Editing a minibinder against a Shimazuella NUDIX protein

The target is a NUDIX domain-containing protein from Shimazuella, possibly one domain of it: MQVLQTYHDVLWLPQPNKISEVLSSDLPPMEQITTVFGLITYKKQILLANLYRGWDLPGGHVEEGESLEETLVREVYEETKVIVEKPALIGYQQMEVLAEKPNEYRYPYPVSYQVHYHAKVRKICDFTGDQETTGRGFFTYEQVKGLENLQLRLGLISHILEKIV

The starting binder has 63 residues: MRLIRRKDTSDYLAQSFEVDEKDVEEAMKELREFGGDPENTHIFLTPIPNKKVIVFLLVVKEN

Modelled complex:
Amino acid sequence: MQVLQTYHDVLWLPQPNKISEVLSSDLPPMEQITTVFGLITYKKQILLANLYRGWDLPGGHVEEGESLEETLVREVYEETKVIVEKPALIGYQQMEVLAEKPNEYRYPYPVSYQVHYHAKVRKICDFTGDQETTGRGFFTYEQVKGLENLQLRLGLISHILEKIV
Amino acid sequence: MRLIRRKDTSDYLAQSFEVDEKDVEEAMKELREFGGDPENTHIFLTPIPNKKVIVFLLVVKEN
Repeated sequence: MQVLQTYHDVLWLPQPNKISEVLSSDLPPMEQITTVFGLITYKKQILLANLYRGWDLPGGHVEEGESLEETLVREVYEETKVIVEKPALIGYQQMEVLAEKPNEYRYPYPVSYQVHYHAKVRKICDFTGDQETTGRGFFTYEQVKGLENLQLRLGLISHILEKIV
Repeated sequence: MRLIRRKDTSDYLAQSFEVDEKDVEEAMKELREFGGDPENTHIFLTPIPNKKVIVFLLVVKEN
């Protein structure tokens, strides 16, 4: 387990807080995992979906009875129409809320995790946007650095792009 | 094989099965026949404890 980057007092969490990017081949506690995200690679680029919040990694919440790998494969297909090869865990974002728990806080407290899987593209199916997802694309690391939603995941992204040839 | 989960949408059918390790090849053969077109049928295997495997089937639906 290796901490790549740590961020303090992120605006969308109760403050003070701490978010860490962690390389790990081991899962954090399942009951504290909120979300699965895919770092899906193709030709030194990563797949993003254009969601209502803008360009972001494909992913989503685990549905009851679903494994994390099933969640990843399903969400990537739903959001981008890309079929992946078998995913592999690379790590997670560890979110620590150091503040006293707010009454309406719905995430695991004081620590929650957003796990990240790597997978290669198997097949790029035809994409037709809808109300929830208006686009998909493959982005270079330089392009990703300019995207607001990816700023807290740059350590994990660069790690994966440096390891693939 | 034991069906664990099924999600059937206009875009895809997703199913997960718990299968004894010794039966995985036969399960895959059956599921590939069920899916029909091999370009639209994707199977993922995840080993779990007690010599079992989760077999995840994703069938893409063409319009």

The site centers on a target helix carrying Glu69, Glu70, Val73, Arg74, Tyr77 and Glu78. On one side lies an acidic loop with Glu63, Glu64 and Glu66; on the other are Ile83 and the basic Lys86, Arg122 and Lys123. The binder meets this surface with four strands and their loops.

All structures and binding effects described here come from computer prediction, not from experiments. Each mutant is built from the baseline, the best design so far, and compared with it. Edits always refer to binder residues.

Problem. Binder Arg5 forms salt bridges with target Glu63 and Glu66, Phe44 rests on target Val73, and Ile54 grazes target Glu70. What do R5Q, F44G and I54V do together?

Solution. The mutant is far inferior by the score, and the model cannot place it reliably. Losing both a positive charge and a ring is probably costly, and glycine may also destabilize the third strand.

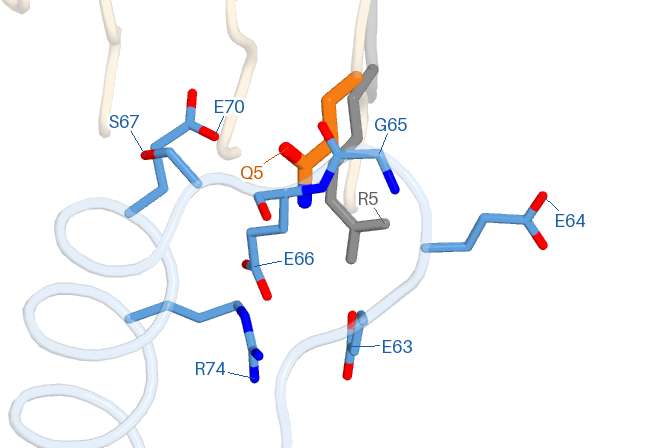
R5Q overlaid on the earlier pose near target Glu63 and Glu66, with the old side chain gray, the new one orange and target residues blue. Dashes in these pictures mark polar contacts in a single prediction; only those that persist from model to model count as bonds in the text.

Problem. Binder Asp11 pairs with target Lys81, His42 contacts target Ile83 and Arg122, and Leu58 hardly reaches target Val73, Tyr77 and Ile83. How does a mutant with D11E, H42S and L58F fare?

Solution. It is predicted to bind much more tightly and becomes the baseline. Binder Phe58 lies against target Val73, Arg74 and Tyr77, while Glu11 keeps the salt bridge and Ser42 the hydrogen bond to target Arg122. The backbone at binder Pro38 and Thr41 also bonds to that arginine. Better coverage of the helix may help, but no single edit can take the credit.

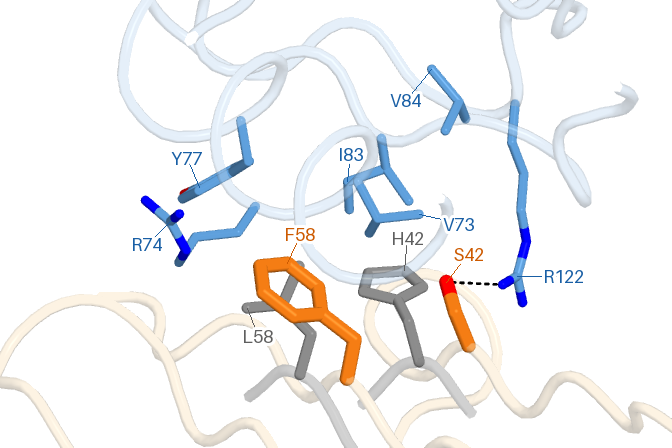
L58F and H42S with target Val73, Arg74, Tyr77 and Arg122.

Problem. Binder Ser42 bonds to target Arg122, Phe56 lies on target Glu70 and Val73, and Glu62 pairs with target Lys123. What follows from S42N, F56E and E62F?

Solution. Predicted binding is much weaker. Binder Asn42 keeps its bond, and Glu56 bonds to target Ser67 but sits close to target Glu70. Binder Phe62 trades the salt bridge for a backbone bond to target Tyr77. Repulsion and the lost charge pair are plausible causes.

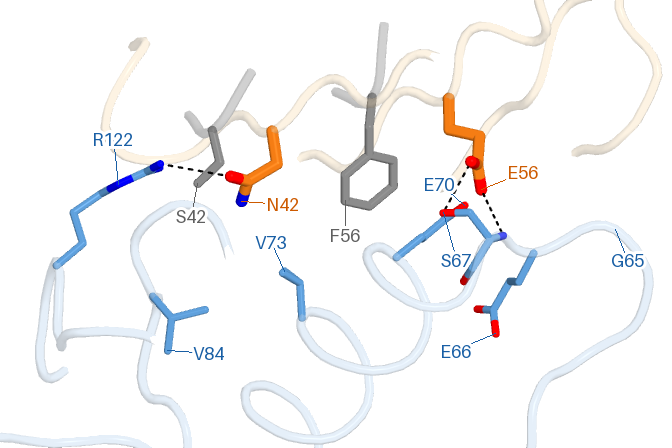
F56E and S42N with target Ser67, Glu70 and Arg122.

Problem. Binder Phe44 touches target Val73, Glu85, Lys86 and Pro87, and Phe56 covers target Glu70 and Val73. What happens with F44E and F56Y?

Solution. By the score this mutant is far inferior, and its placement is uncertain. The added hydroxyl is a modest change, so suspicion falls mainly on replacing a packed ring with a carboxylate.

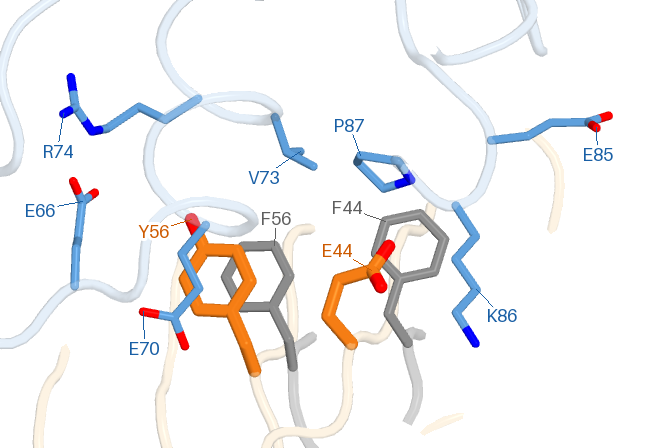
F44E and F56Y near target Glu70, Val73 and Lys86.

Problem. Binder Val60, on the fourth strand, packs against target Tyr77 and Ile83. What is the effect of V60F?

Solution. The mutant is predicted to bind far more weakly. The ring adds contact with target Val73, but binder Lys7 loses its salt bridge to target Glu78, and binder Tyr12 leaves target Tyr77. The extra bulk may shift the binder, although these contacts hardly explain so large a drop.

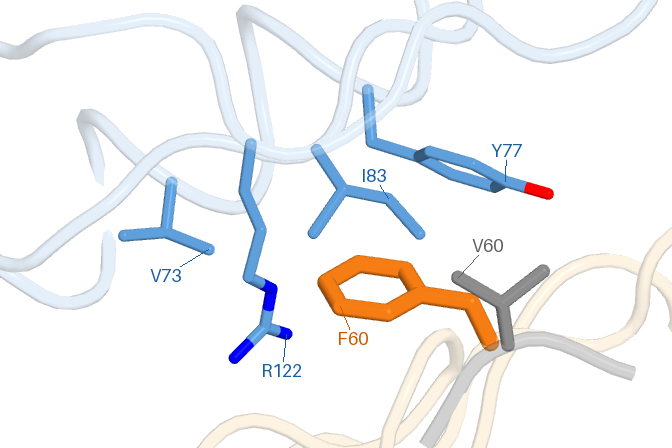
V60F with target Val73, Tyr77 and Ile83.

Problem. Binder Thr41 and Ser42 both hydrogen-bond to target Arg122, the former through its backbone. How do T41D and S42I change matters?

Solution. The result is inferior by the score. Binder Asp41 keeps the backbone bond without gaining a salt bridge, and Ile42 exchanges its hydrogen bond for packing on target Ile83. Binder Glu39 also loses its pairing with target Lys123. The new packing apparently fails to repay the polar losses.

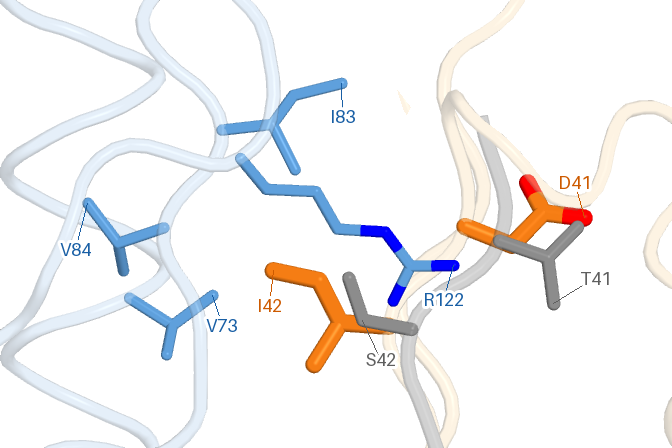
S42I and T41D beside target Ile83 and Arg122.

Problem. The backbone of binder Pro38 bonds to target Arg122, while binder Phe56 and Phe58 cover the helix around target Val73. What comes of P38N, F56E and F58A?

Solution. Modelled binding is much weaker, with no dependable pose. Removing both rings probably strips away packing, and a glutamate at 56 would again face target Glu70.

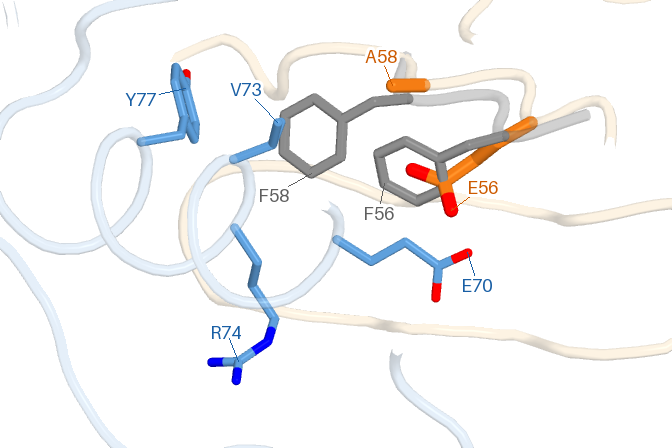
F56E and F58A overlaid on the earlier pose, with target Glu70, Val73, Arg74 and Tyr77.

Problem. Binder Phe56 rests against target Glu70 and Val73. What does F56R do?

Solution. This mutant is superior by the score and becomes the baseline. Binder Arg56 forms a salt bridge with target Glu70, packs on target Ser67 and bonds to the backbone of target Gly65. Binder Arg5 now pairs with target Glu70 too. A positive charge seems to suit this acidic patch, consistent with the poor showing of both mutants carrying glutamate here.

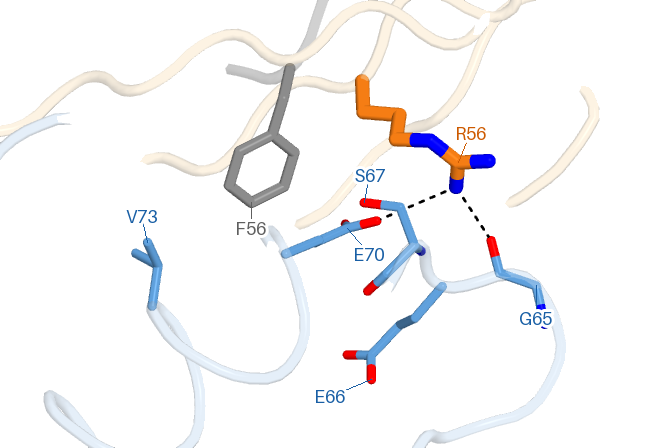
F56R with target Gly65, Ser67 and Glu70.

Problem. Binder Arg5 pairs with target Glu63, Glu66 and Glu70, Pro38 now only brushes target Arg122, and Glu62 pairs with target Lys123. What do R5F, P38V and E62L bring?

Solution. The mutant is predicted to bind far more weakly and has no trustworthy pose. Hydrophobic side chains cannot replace the salt bridges at either flank, which likely accounts for the decline.

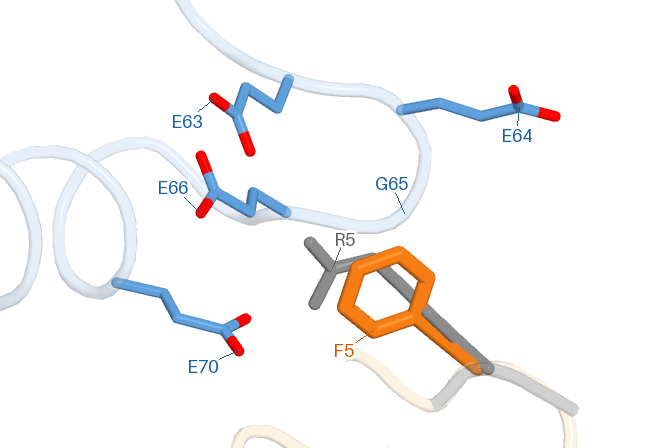
R5F near target Glu63, Glu66 and Glu70.

Problem. Binder Tyr12 packs on target Arg74 and bonds to target Glu78, while binder Glu39 engages target Arg122 and Lys123. How do Y12E and E39F fare?

Solution. They give a far inferior score and no reliable placement. Binder Glu12 would bring negative charge toward target Glu78, and Phe39 cannot form a salt bridge. Either could be responsible.

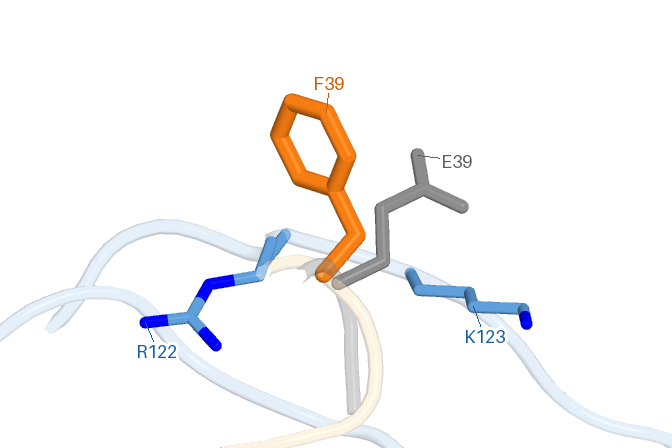
E39F overlaid on the earlier pose beside target Arg122 and Lys123.

Problem. Binder Gln15 has no lasting contact with the target, and Phe58 packs on target Val73 and Arg74. What results from Q15L and F58L?

Solution. The score is about level, and the baseline stays. Binder Leu15 makes no stable contact either, and Leu58 touches the same residues as the ring did. Either hydrophobic side chain seems adequate at 58 in this setting.

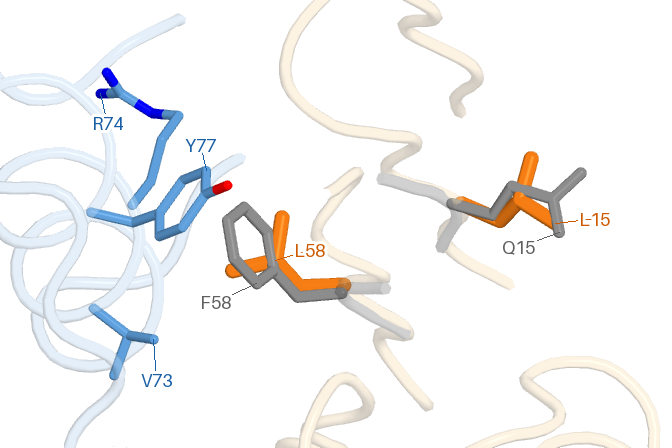
F58L and Q15L, with target Val73, Arg74 and Tyr77.

Problem. Binder Glu39 and Glu62 both form salt bridges with target Lys123. What is the outcome of E39S and E62W?

Solution. Weaker binding is predicted. Binder Ser39 keeps the backbone bond to target Arg122 and hydrogen-bonds to target Lys123, while Trp62 finds no regular partner. A neutral hydrogen bond is probably a poor substitute for the charge pairs.

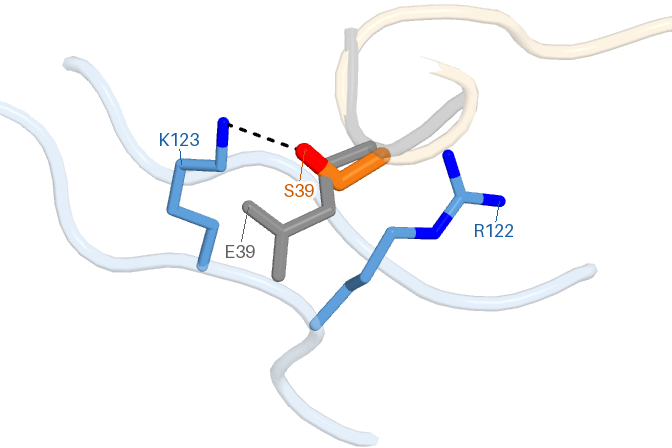
E39S with target Arg122 and Lys123.

Problem. Binder Phe44 packs on target Glu69, Glu70 and Val73, Arg56 pairs with target Glu70, and Phe58 lies on target Val73 and Arg74. What do F44K, R56A and F58W do?

Solution. The mutant is far inferior by the score, and the model settles on no clear pose. It gives up a ring and a salt bridge, and tryptophan may crowd the helix; the effects cannot be separated.

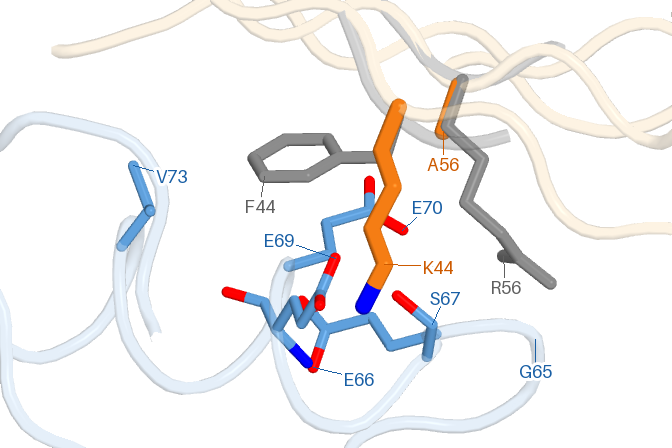
F44K and R56A overlaid on the earlier pose near target Glu69, Glu70 and Val73.

Problem. Binder Phe58 contacts target Val73 and Arg74. What does F58L do alone?

Solution. Predicted binding is essentially unchanged, so the baseline stands. Binder Leu58 preserves both contacts. This suggests that the ring is dispensable once Arg56 is present, and that Q15L mattered little.

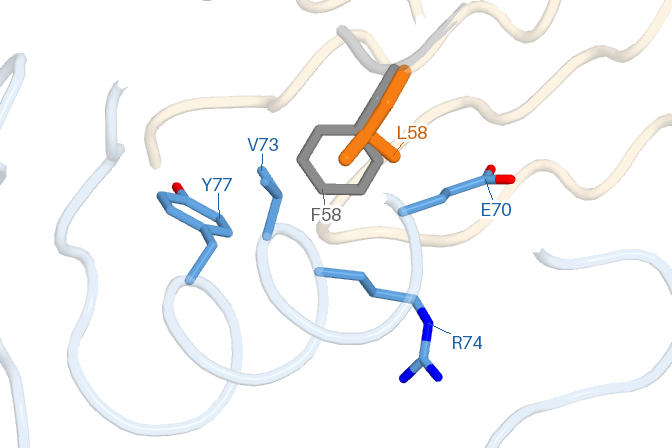
F58L with target Val73, Arg74 and Tyr77.

Problem. Binder Val60 still touches target Tyr77 and Ile83. How does V60F behave on the baseline containing Arg56?

Solution. It roughly ties by the score and is not kept. Binder Phe60 again reaches target Val73, and the backbone of binder Lys61 bonds to target Tyr77. The earlier penalty has gone. Only F56R separates the two backgrounds, so the ring's effect appears to depend on position 56, though the contacts do not show why.

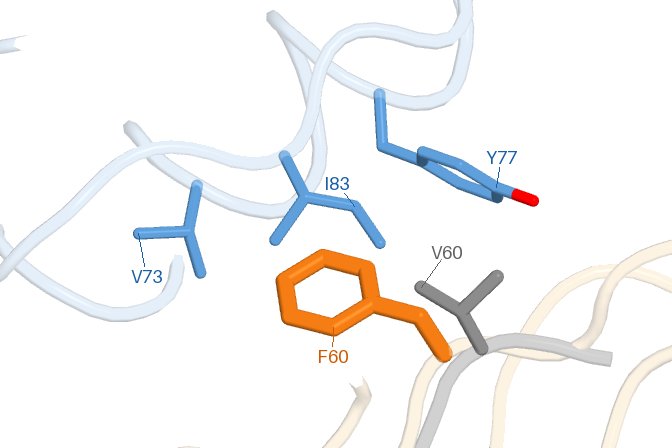
V60F beside target Val73, Tyr77 and Ile83.

Problem. Binder Ser42 now only skims target Val73 and Arg122, and Val60 packs on target Tyr77 and Ile83. What happens when S42H accompanies V60F?

Solution. The mutant is predicted to bind more tightly and becomes the baseline. Binder His42 packs on target Val73, Glu85 and Lys86 and bonds to the backbone of target Val84, while Phe60 covers target Val73, Tyr77 and Ile83. Since V60F alone changed little, the restored histidine likely supplies the gain, perhaps in cooperation with Phe60.

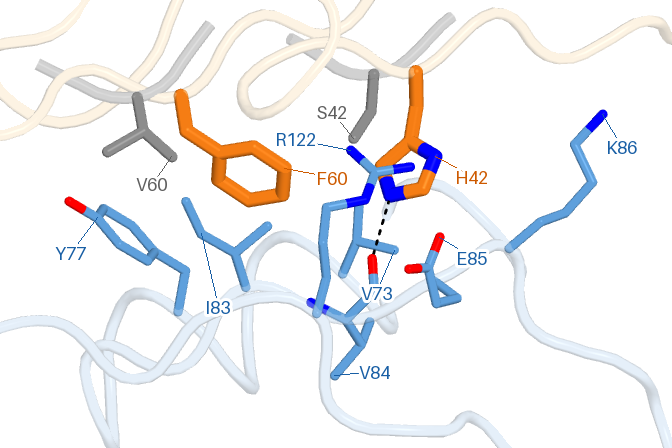
S42H and V60F with target Val73, Tyr77, Ile83, Val84 and Lys86.

This last mutant is the best overall. It differs from the start by D11E, F56R, L58F and V60F, is far superior to it by the score, and has a confidently predicted interface: MRLIRRKDTSEYLAQSFEVDEKDVEEAMKELREFGGDPENTHIFLTPIPNKKVIVRLFVFKEN

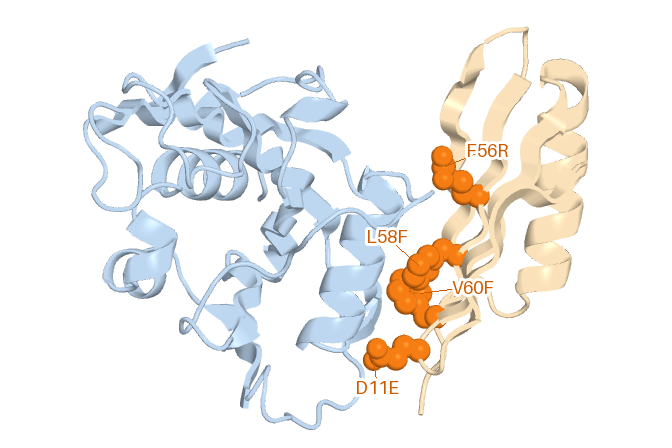
The final complex, with the target pale blue, the binder pale orange and side chains that differ from the start as orange spheres.

The predictions favor a hydrophobic center with matching charges on either flank. Around target Val73, the binder is best served by Phe44, phenylalanine or leucine at 58, and His42, which can both pack and hydrogen-bond. Phe60 covers target Tyr77 and Ile83, but is favored only in the company of Arg56 and His42. Binder Tyr12 adds packing on target Arg74.

Toward the target's acidic loop and Glu70, the predictions favor positive side chains: binder Arg5, Lys7 and Arg56. Opposite target Lys123 they favor binder Glu39 and Glu62, with another acid at 11 for target Lys81 and backbone bonds to target Arg122.

They disfavor glutamate at binder position 56, loss of the ring at 44, and neutral replacements for the flanking charges. Those warnings rest on combined edits, so the share of each is uncertain.